Designing a minibinder against a bacterial DNA repair methyltransferase

The target is a bacterial methylated-DNA--[protein]-cysteine S-methyltransferase: MPAHDVILTAPMCRLGASFTGGALTRLDFLPLDTPVSTQLDARARQLARELDAYWQNPAHPIDVLFVPQGTPFQLRVWRTLMAIPAGQQTTYGTLAKLLGTAPRAVGQACGANPLPILIPCHRVVAASGLGGFMHSSSGAPLDVKTWLLAHERRAD

The starting binder has 66 residues: MSKLDEQIEALEEFDEEETEEVKKEIAEISGLPIEHALALSFYRELGDTKNYNALKKLLIEEVKKQ

Here is the predicted structure of the unmutated complex.
């Protein structure tokens, strides 16, 4: 697998970040025992500062230049997610109705999100539970989703 | 005036239509690589002028390096 440009800390995992030029293009959840980077360039320092502020205050709007790469439909879904505030949730069905599409298509686009946290796909849940996260329906990815939702319930 | 500046200007002048297919067609008409046009459109439609301008500046700088 390609290496990340930098590996940062988070309370529940490690975060692998990949940049193209000056823009963040990918963020991945990694195991807690993943070695963290010791040298950060300016892009990585900005990301780390914004994430730290978000860990301290779930309502902090993370101000980092990112470029999500995807199909026009995926980008439309991801842009719509950006309107969901921390501490709020919607369902795949509600979002699909808003977008004029099917809940499965929304779910697939959410699972393909290259920049979780920044594009808040964790704020979309199933009518009967959490639903999936990052193309998973169980396991460690759902633990991250649970953590993020619990964290954001403290948003002012 | 650079070719990239003209391509971005053409995209900025387009009257916004709703479908993904229309946005793809606009990118092709403007001459921008589709991923650049889609990324600029992403920030413009969010109303995020700061990151829209930062991305535009980044794209111009990348062209100069080639």
């Amino acid at each position: 697998m390609p290496a990340h440009d930098v590996i940062l800390t988070a309370p529940m995992c490690r975060l692998g970040a990949s940049f193209t030029g000056g823009a963040l293009t990918r963020l991945d959840f990694l195991p807690l025992d993943t070695p963290v980077s010791t040298q950060l360039d300016a892009r990585a320092r900005q990301l780390a500062r914004e994430l730290d502020a978000y860990w301290q205050n779930p309502a902090h709007p993370i101000d980092v230049l990112f470029v999500p790469q995807g199909t026009p439909f995926q980008l439309r879904v991801w842009r719509t997610l950006m309107a969901i505030p921390a501490g709020q949730q919607t369902t795949y069905g509600t979002l699909a109705k808003l977008l004029g599409t099917a809940p499965r298509a929304v779910g697939q686009a959410c699972g393909a999100n290259p920049l979780p946290i920044l594009i808040p796909c964790h704020r979309v849940v199933a009518a009967s539970g959490l639903g999936g996260f990052m193309h998973s329906s169980s396991g460690a990815p759902l633990d991250v989703k649970t953590w993020l939702l619990a964290h954001e319930r403290r948003a002012d | 005036m650079s070719k990239l500046d003209e391509q971005i200007e053409a995209l900025e002048e387009f009257d916004e239509e709703e479908t993904e297919e229309v946005k793809k067609e606009i990118a092709e008409i403007s001459g921008l690589p589709i991923e650049h046009a889609l990324a600029l459109s992403f920030y413009r439609e969010l109303g995020d002028t700061k990151n829209y301008n930062a991305l535009k500046k980044l794209l111009i700088e990348e062209v100069k390096k080639q």

The site combines a target loop, running through D63, L65, F66, V67 and P68, with a target helix bearing L75, W78, R79 and M82. Target T20, G21, G22, A23 and T25 lie alongside. The binder meets this largely nonpolar surface with helices 3 and 4, forming salt bridges to target R79 and D63.

All structures and outcomes here are computed, not measured, and come from comparing predicted interfaces. Each design is made from the best one so far, the baseline, and judged against it. Mutations always refer to the binder.

We begin with L38D in helix 3, replacing a leucine that rests against target P72 and L75. The design is a better predicted binder and becomes the baseline. The aspartate has no steady partner, but binder P33 now touches target T20, binder E35 reaches target Q69, and binder H36 hydrogen bonds to the backbone of target T20. Removing the leucine may let the binder settle into these other contacts.

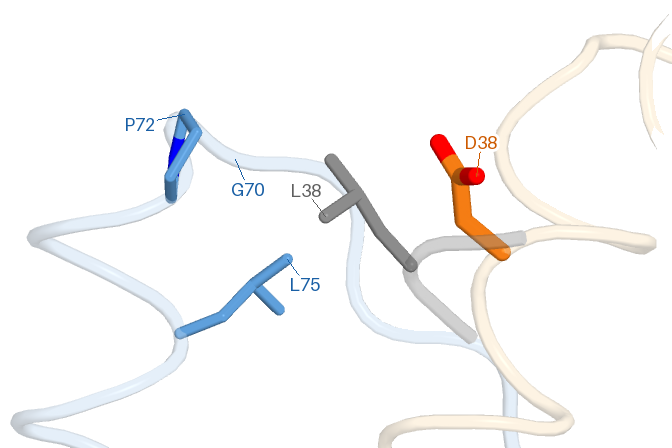
L38D near target G70, P72 and L75, with the old side chain gray, the new one orange and target residues blue. These views use one predicted model apiece and draw its polar contacts as dashes; some don't hold up in repeat predictions, and the text doesn't count them.

A39Y and Y43I alter helix 3, where the alanine touches target V67 and the tyrosine lies on target L65 while hydrogen bonding to the backbone of target F66. This design is expected to be a far weaker binder. It has no reliable docked position. Crowding at 39 and loss of the hydrogen bond at 43 are both plausible causes.

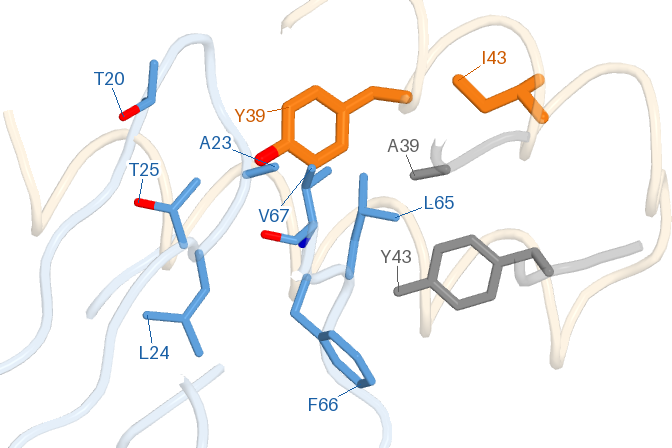
A39Y and Y43I, laid onto the baseline pose, near target L65, F66 and V67.

Next come H36D, A39V and F42W. The histidine contacts target T20 and V67, the alanine also meets V67, and the phenylalanine nestles among target F66, P68, L75, W78 and R79. The result is a much poorer predicted binder. The tryptophan reaches further, to target M82 and I119, but the binder shifts, and its D36 bonds to target Q69, leaving T20 behind. Added bulk may buy local contacts at the expense of overall fit.

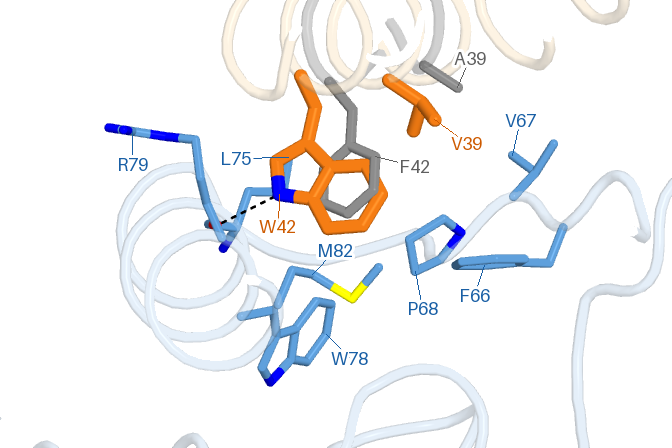
F42W and A39V near target F66, V67, W78 and R79.

A39I and F42E again change the alanine on target V67 and the phenylalanine between the target's loop and helix. A far weaker binder is expected, and no dependable complex emerges. Burying a carboxylate in place of an aromatic ring is probably costly, though the isoleucine may also crowd the loop.

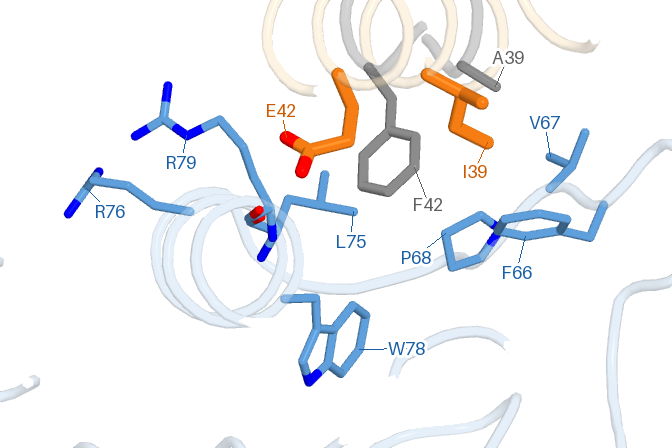
F42E and A39I near target V67, P68, L75 and W78.

In helix 4, K50Y and N51M replace a lysine paired with target D63 and an asparagine touching target L65. Predicted binding is about the same, so the baseline stays. The tyrosine finds no lasting contact, while the methionine spreads over target D63, V64 and L65. The extra packing may offset the lost salt bridge.

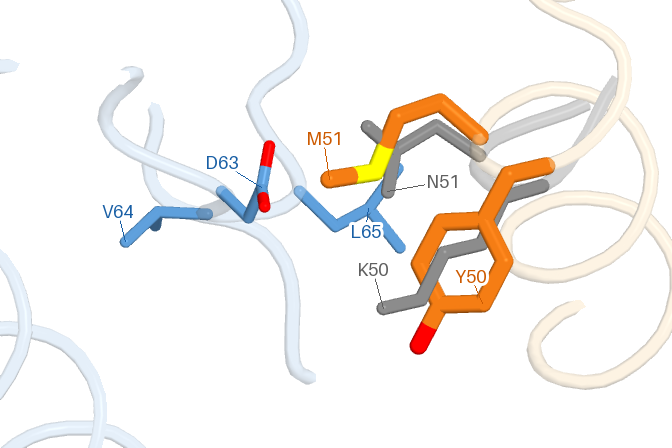
N51M and K50Y near target D63, V64 and L65.

E45W and L46W replace the glutamate that pairs with target R79 and the leucine lying against target R79 and M82. This is a poorer predicted binder. Binder W46 meets target M82 and A83, but W45 has no partner, and target R79 pairs with binder D38 instead. Binder D48 also approaches target D63, so charge repulsion may contribute.

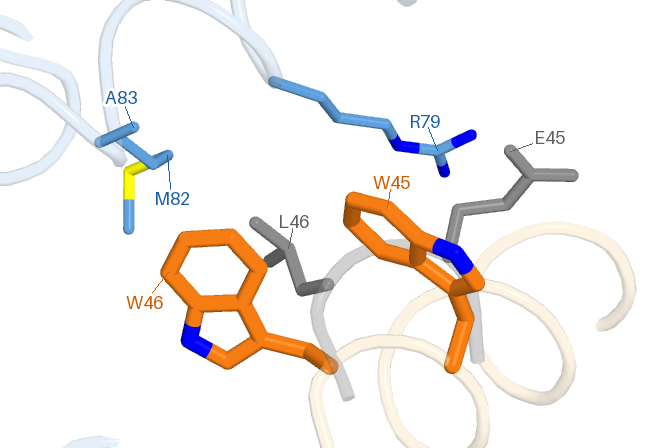
L46W and E45W near target R79, M82 and A83.

Another design combines L46W, at the leucine on target R79 and M82, with P33Y, at a loop proline touching target T20. It is expected to bind far more weakly, and its placement is uncertain. Since the previous design still docks with L46W, losing the proline's rigidity may add to the damage.

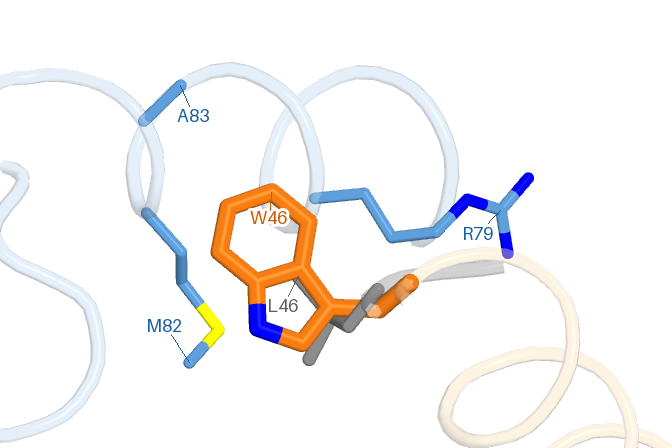
L46W near target R79, M82 and A83.

A39L and L58Y change the alanine on target V67 and a helix 4 leucine against target G21 and G22. The pair gives a much poorer predicted binder with no convincing pose. Both side chains grow, and glycines present bare backbone, so there may be too little room at either site.

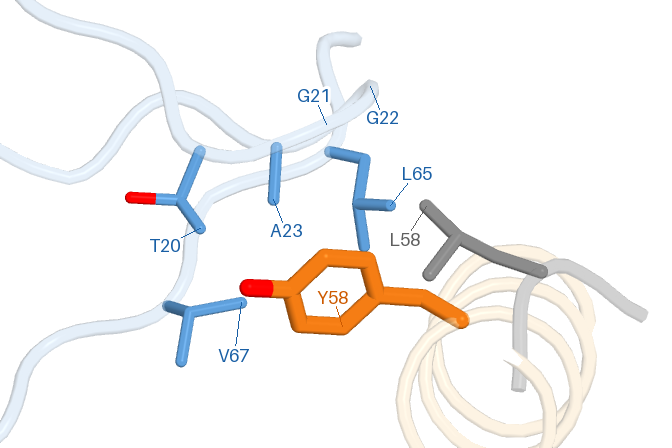
L58Y near target G21, G22, A23 and L65.

Now consider L32Q, E35R and A54L. The loop leucine grazes target G21, the glutamate lies against target Q69, and the helix 4 alanine just reaches target L65. We get a far poorer predicted binder. It cannot be placed reliably, so contacts do not reveal which mutation matters.

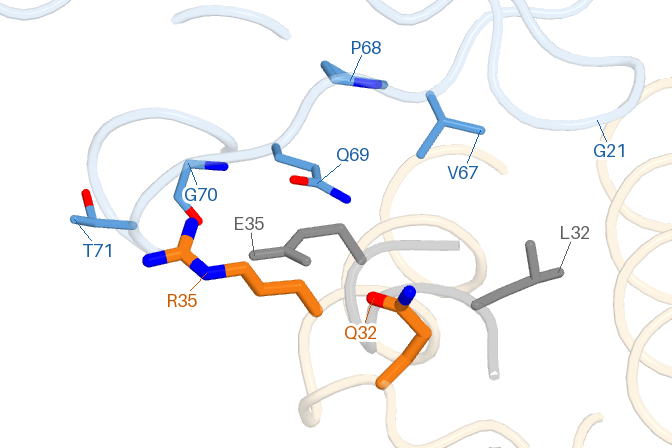
E35R and L32Q near target G21, P68 and Q69.

E35R also appears with K50R and L58F, at positions that meet target Q69, D63 and the G21–G22 pair, respectively. The design is expected to be a much weaker binder, without a settled pose. Arginine preserves the charge at 50, so the charge reversal at 35 or the ring at 58 seems more suspect, though neither is isolated.

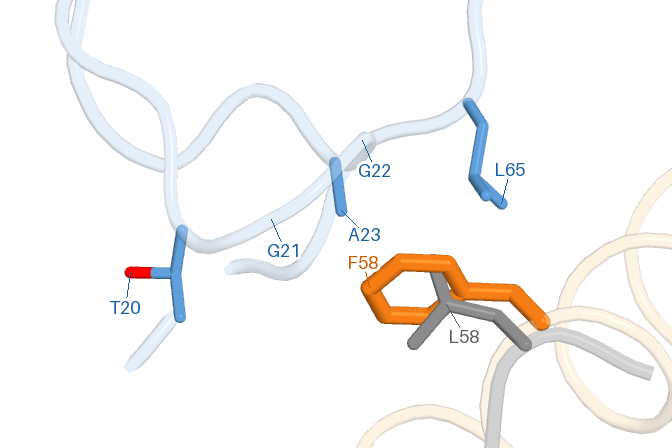
L58F near target G21, G22, A23 and L65.

H36Y, F42V and L55Y replace the histidine on target T20 and V67, the phenylalanine beside target W78, and a helix 4 leucine skimming target L65 and V67. Predicted binding is far weaker, and the docking is unresolved. Valine probably cannot fill the space the phenylalanine leaves, although either tyrosine could contribute.

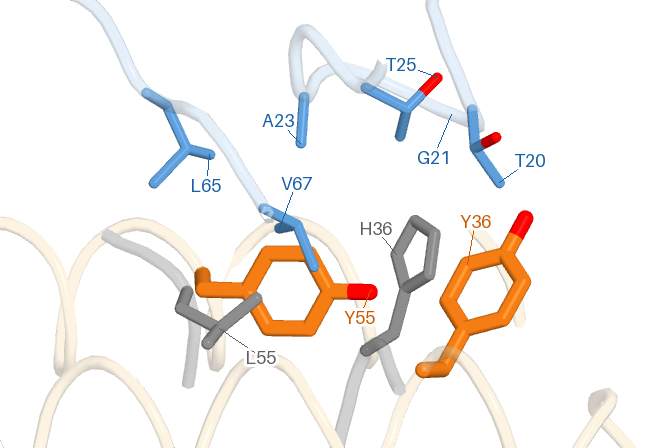
H36Y and L55Y near target T20, L65 and V67.

L32S alone changes the loop leucine that brushes target G21. It yields a far poorer predicted binder. The serine makes no steady contact, and although binder D38 gains target L75, binder P33 and H36 both lose target T20. The leucine may brace the loop that positions its neighbors, showing how a residue can matter while hardly meeting the target.

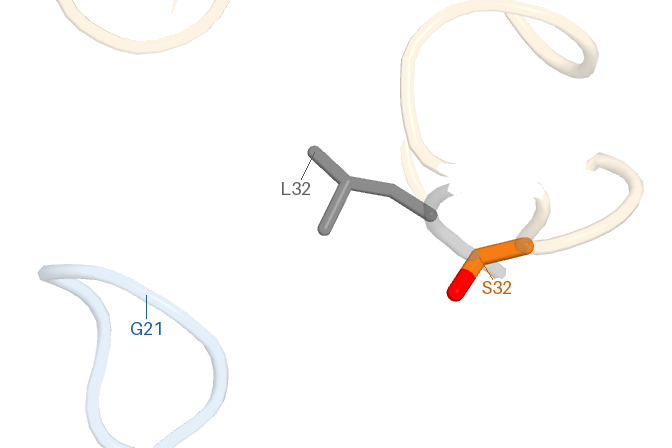
L32S near target G21.

E35S and H36F replace the glutamate against target Q69 and the histidine that touches target V67 and hydrogen bonds to target T20. This design is expected to be a stronger binder, and both mutations enter the baseline. The serine keeps target Q69, while the phenylalanine covers target T20, A23, T25 and V67. Broader nonpolar packing plausibly outweighs the lost hydrogen bond, though the smaller residue at 35 may help too.

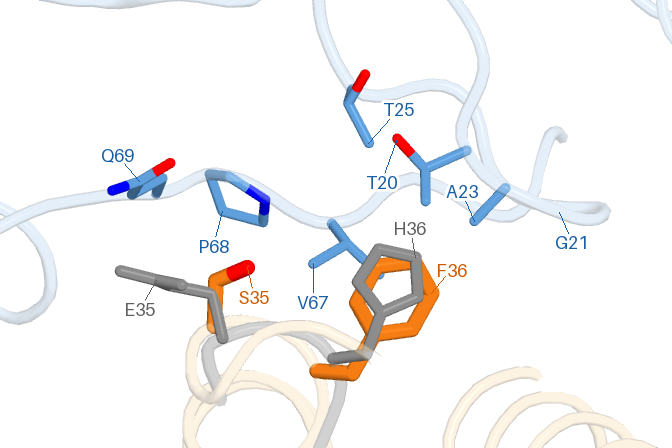
H36F and E35S near target T20, A23, T25, V67 and Q69.

S35L, A39K and K50R alter the residues touching target Q69, V67 and D63, respectively. A much weaker binder is predicted, with no trustworthy pose. As with the earlier enlargements of binder A39, lack of room against target V67 is a likely reason.

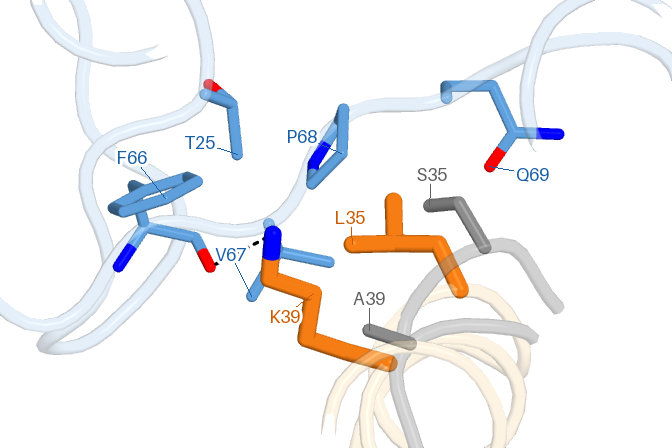
A39K and S35L near target V67, P68 and Q69.

S35F, F36Y and L58D change the serine on target Q69, the phenylalanine spanning target T20, A23, T25 and V67, and the leucine on target G22. Together they make a poorer predicted binder. Binder F35 adds target V67, while binder Y36 and D58 hydrogen bond to the backbone of target T20 and G22, respectively. These bonds may not repay the cost of stripping water from polar groups.

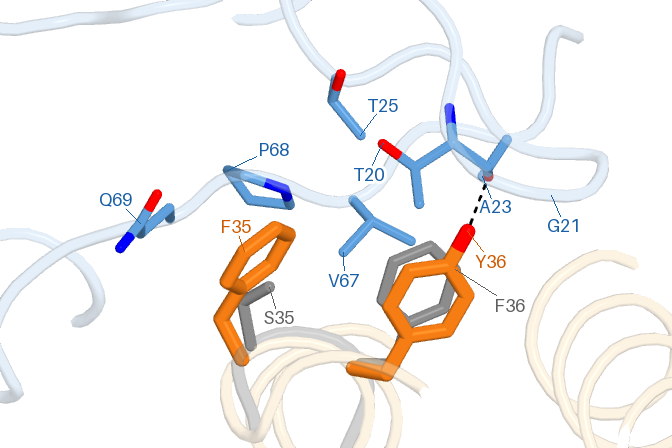
F36Y and S35F near target T20, A23, V67 and Q69.

E45R, L46K and A54L replace the glutamate paired with target R79, the leucine on target R79 and M82, and the alanine grazing target L65. Expected binding is essentially unchanged, and the baseline is kept. Neither new positive residue holds the target, and binder L54 remains peripheral. Binder D38 takes over the bridge to target R79 and binder F42 reaches target M82, which may compensate.

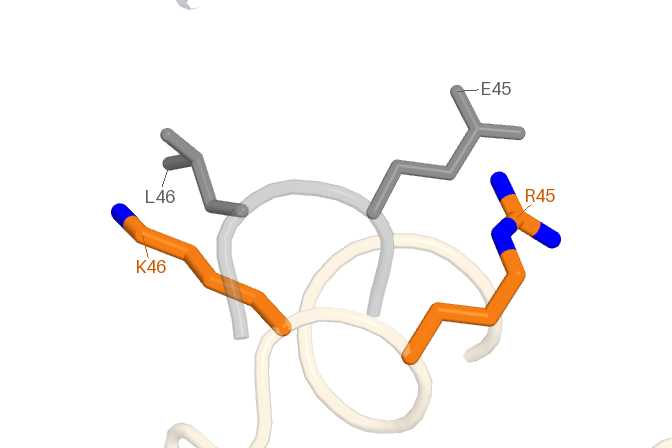
L46K and E45R, with the baseline binder laid onto the new pose and no target residue near enough to draw.

Q7M, E18D and N51Q involve a helix 1 glutamine and a loop glutamate, neither in steady contact with the target, and the asparagine on target L65. The design is a far better predicted binder, and all three mutations are carried forward. Binder Q51 keeps target L65 and adds a hydrogen bond to target D63, probably through its extra reach. Binder M7 and D18 still lack target partners, but indirect contributions cannot be excluded.

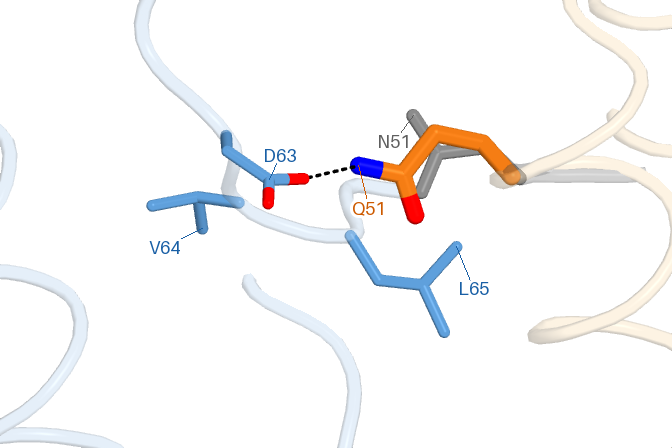
N51Q near target D63, V64 and L65.

L32E and S35D change the loop leucine, now brushing target T20, and the serine on target Q69. The design is expected to be a weaker binder and is not kept. Both new residues retain those contacts, so the interface offers little explanation. A polar residue at 32 may again support the loop less well.

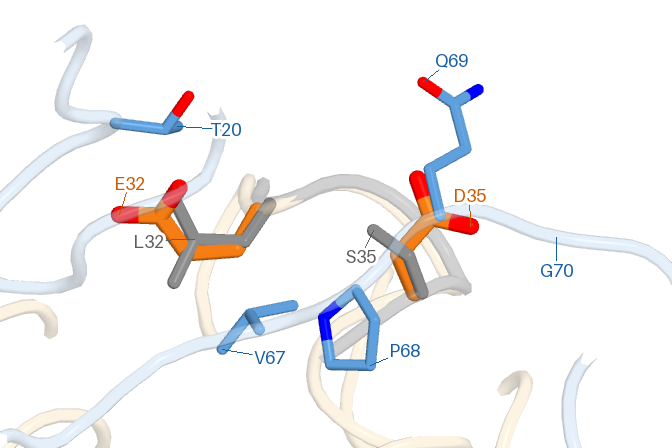
S35D and L32E near target T20, V67 and Q69.

The best design overall carries Q7M, E18D, E35S, H36F, L38D and N51Q. It is a far better predicted binder than the start, and its interface is modelled with confidence.

Its sequence is: MSKLDEMIEALEEFDEEDTEEVKKEIAEISGLPISFADALSFYRELGDTKQYNALKKLLIEEVKKQ

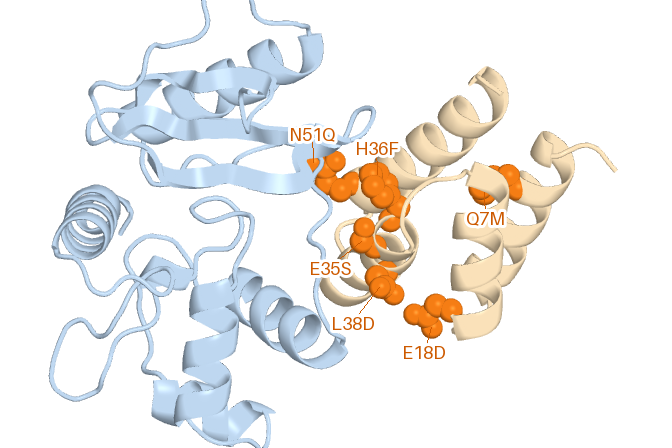
The final complex, with the target pale blue, the binder pale orange and side chains that differ from the start as orange spheres.

Against this target, the predictions favor a closely fitted nonpolar face on helix 3. Binder F42 sits between the target's loop and helix, binder F36 covers target T20, A23 and V67, and binder A39 stays small against that same valine. Binder Y43 supplies both packing on target L65 and a hydrogen bond to the backbone of target F66.

Around this core, they favor serine at 35, aspartate over leucine at 38, leucines at 32 and 58, and a glutamine at 51 that joins binder K50 in engaging target D63. Binder E45 and L46 suit target R79 and M82 but, like K50, appear replaceable when other contacts compensate.

The predictions disfavor enlarging position 39, replacing F42, putting polar residues at 32, and adding bulky residues at 35 or aromatic rings at 46 and 58. Most of these warnings come from combined mutations and remain inferences; only L38D and L32S are tested alone.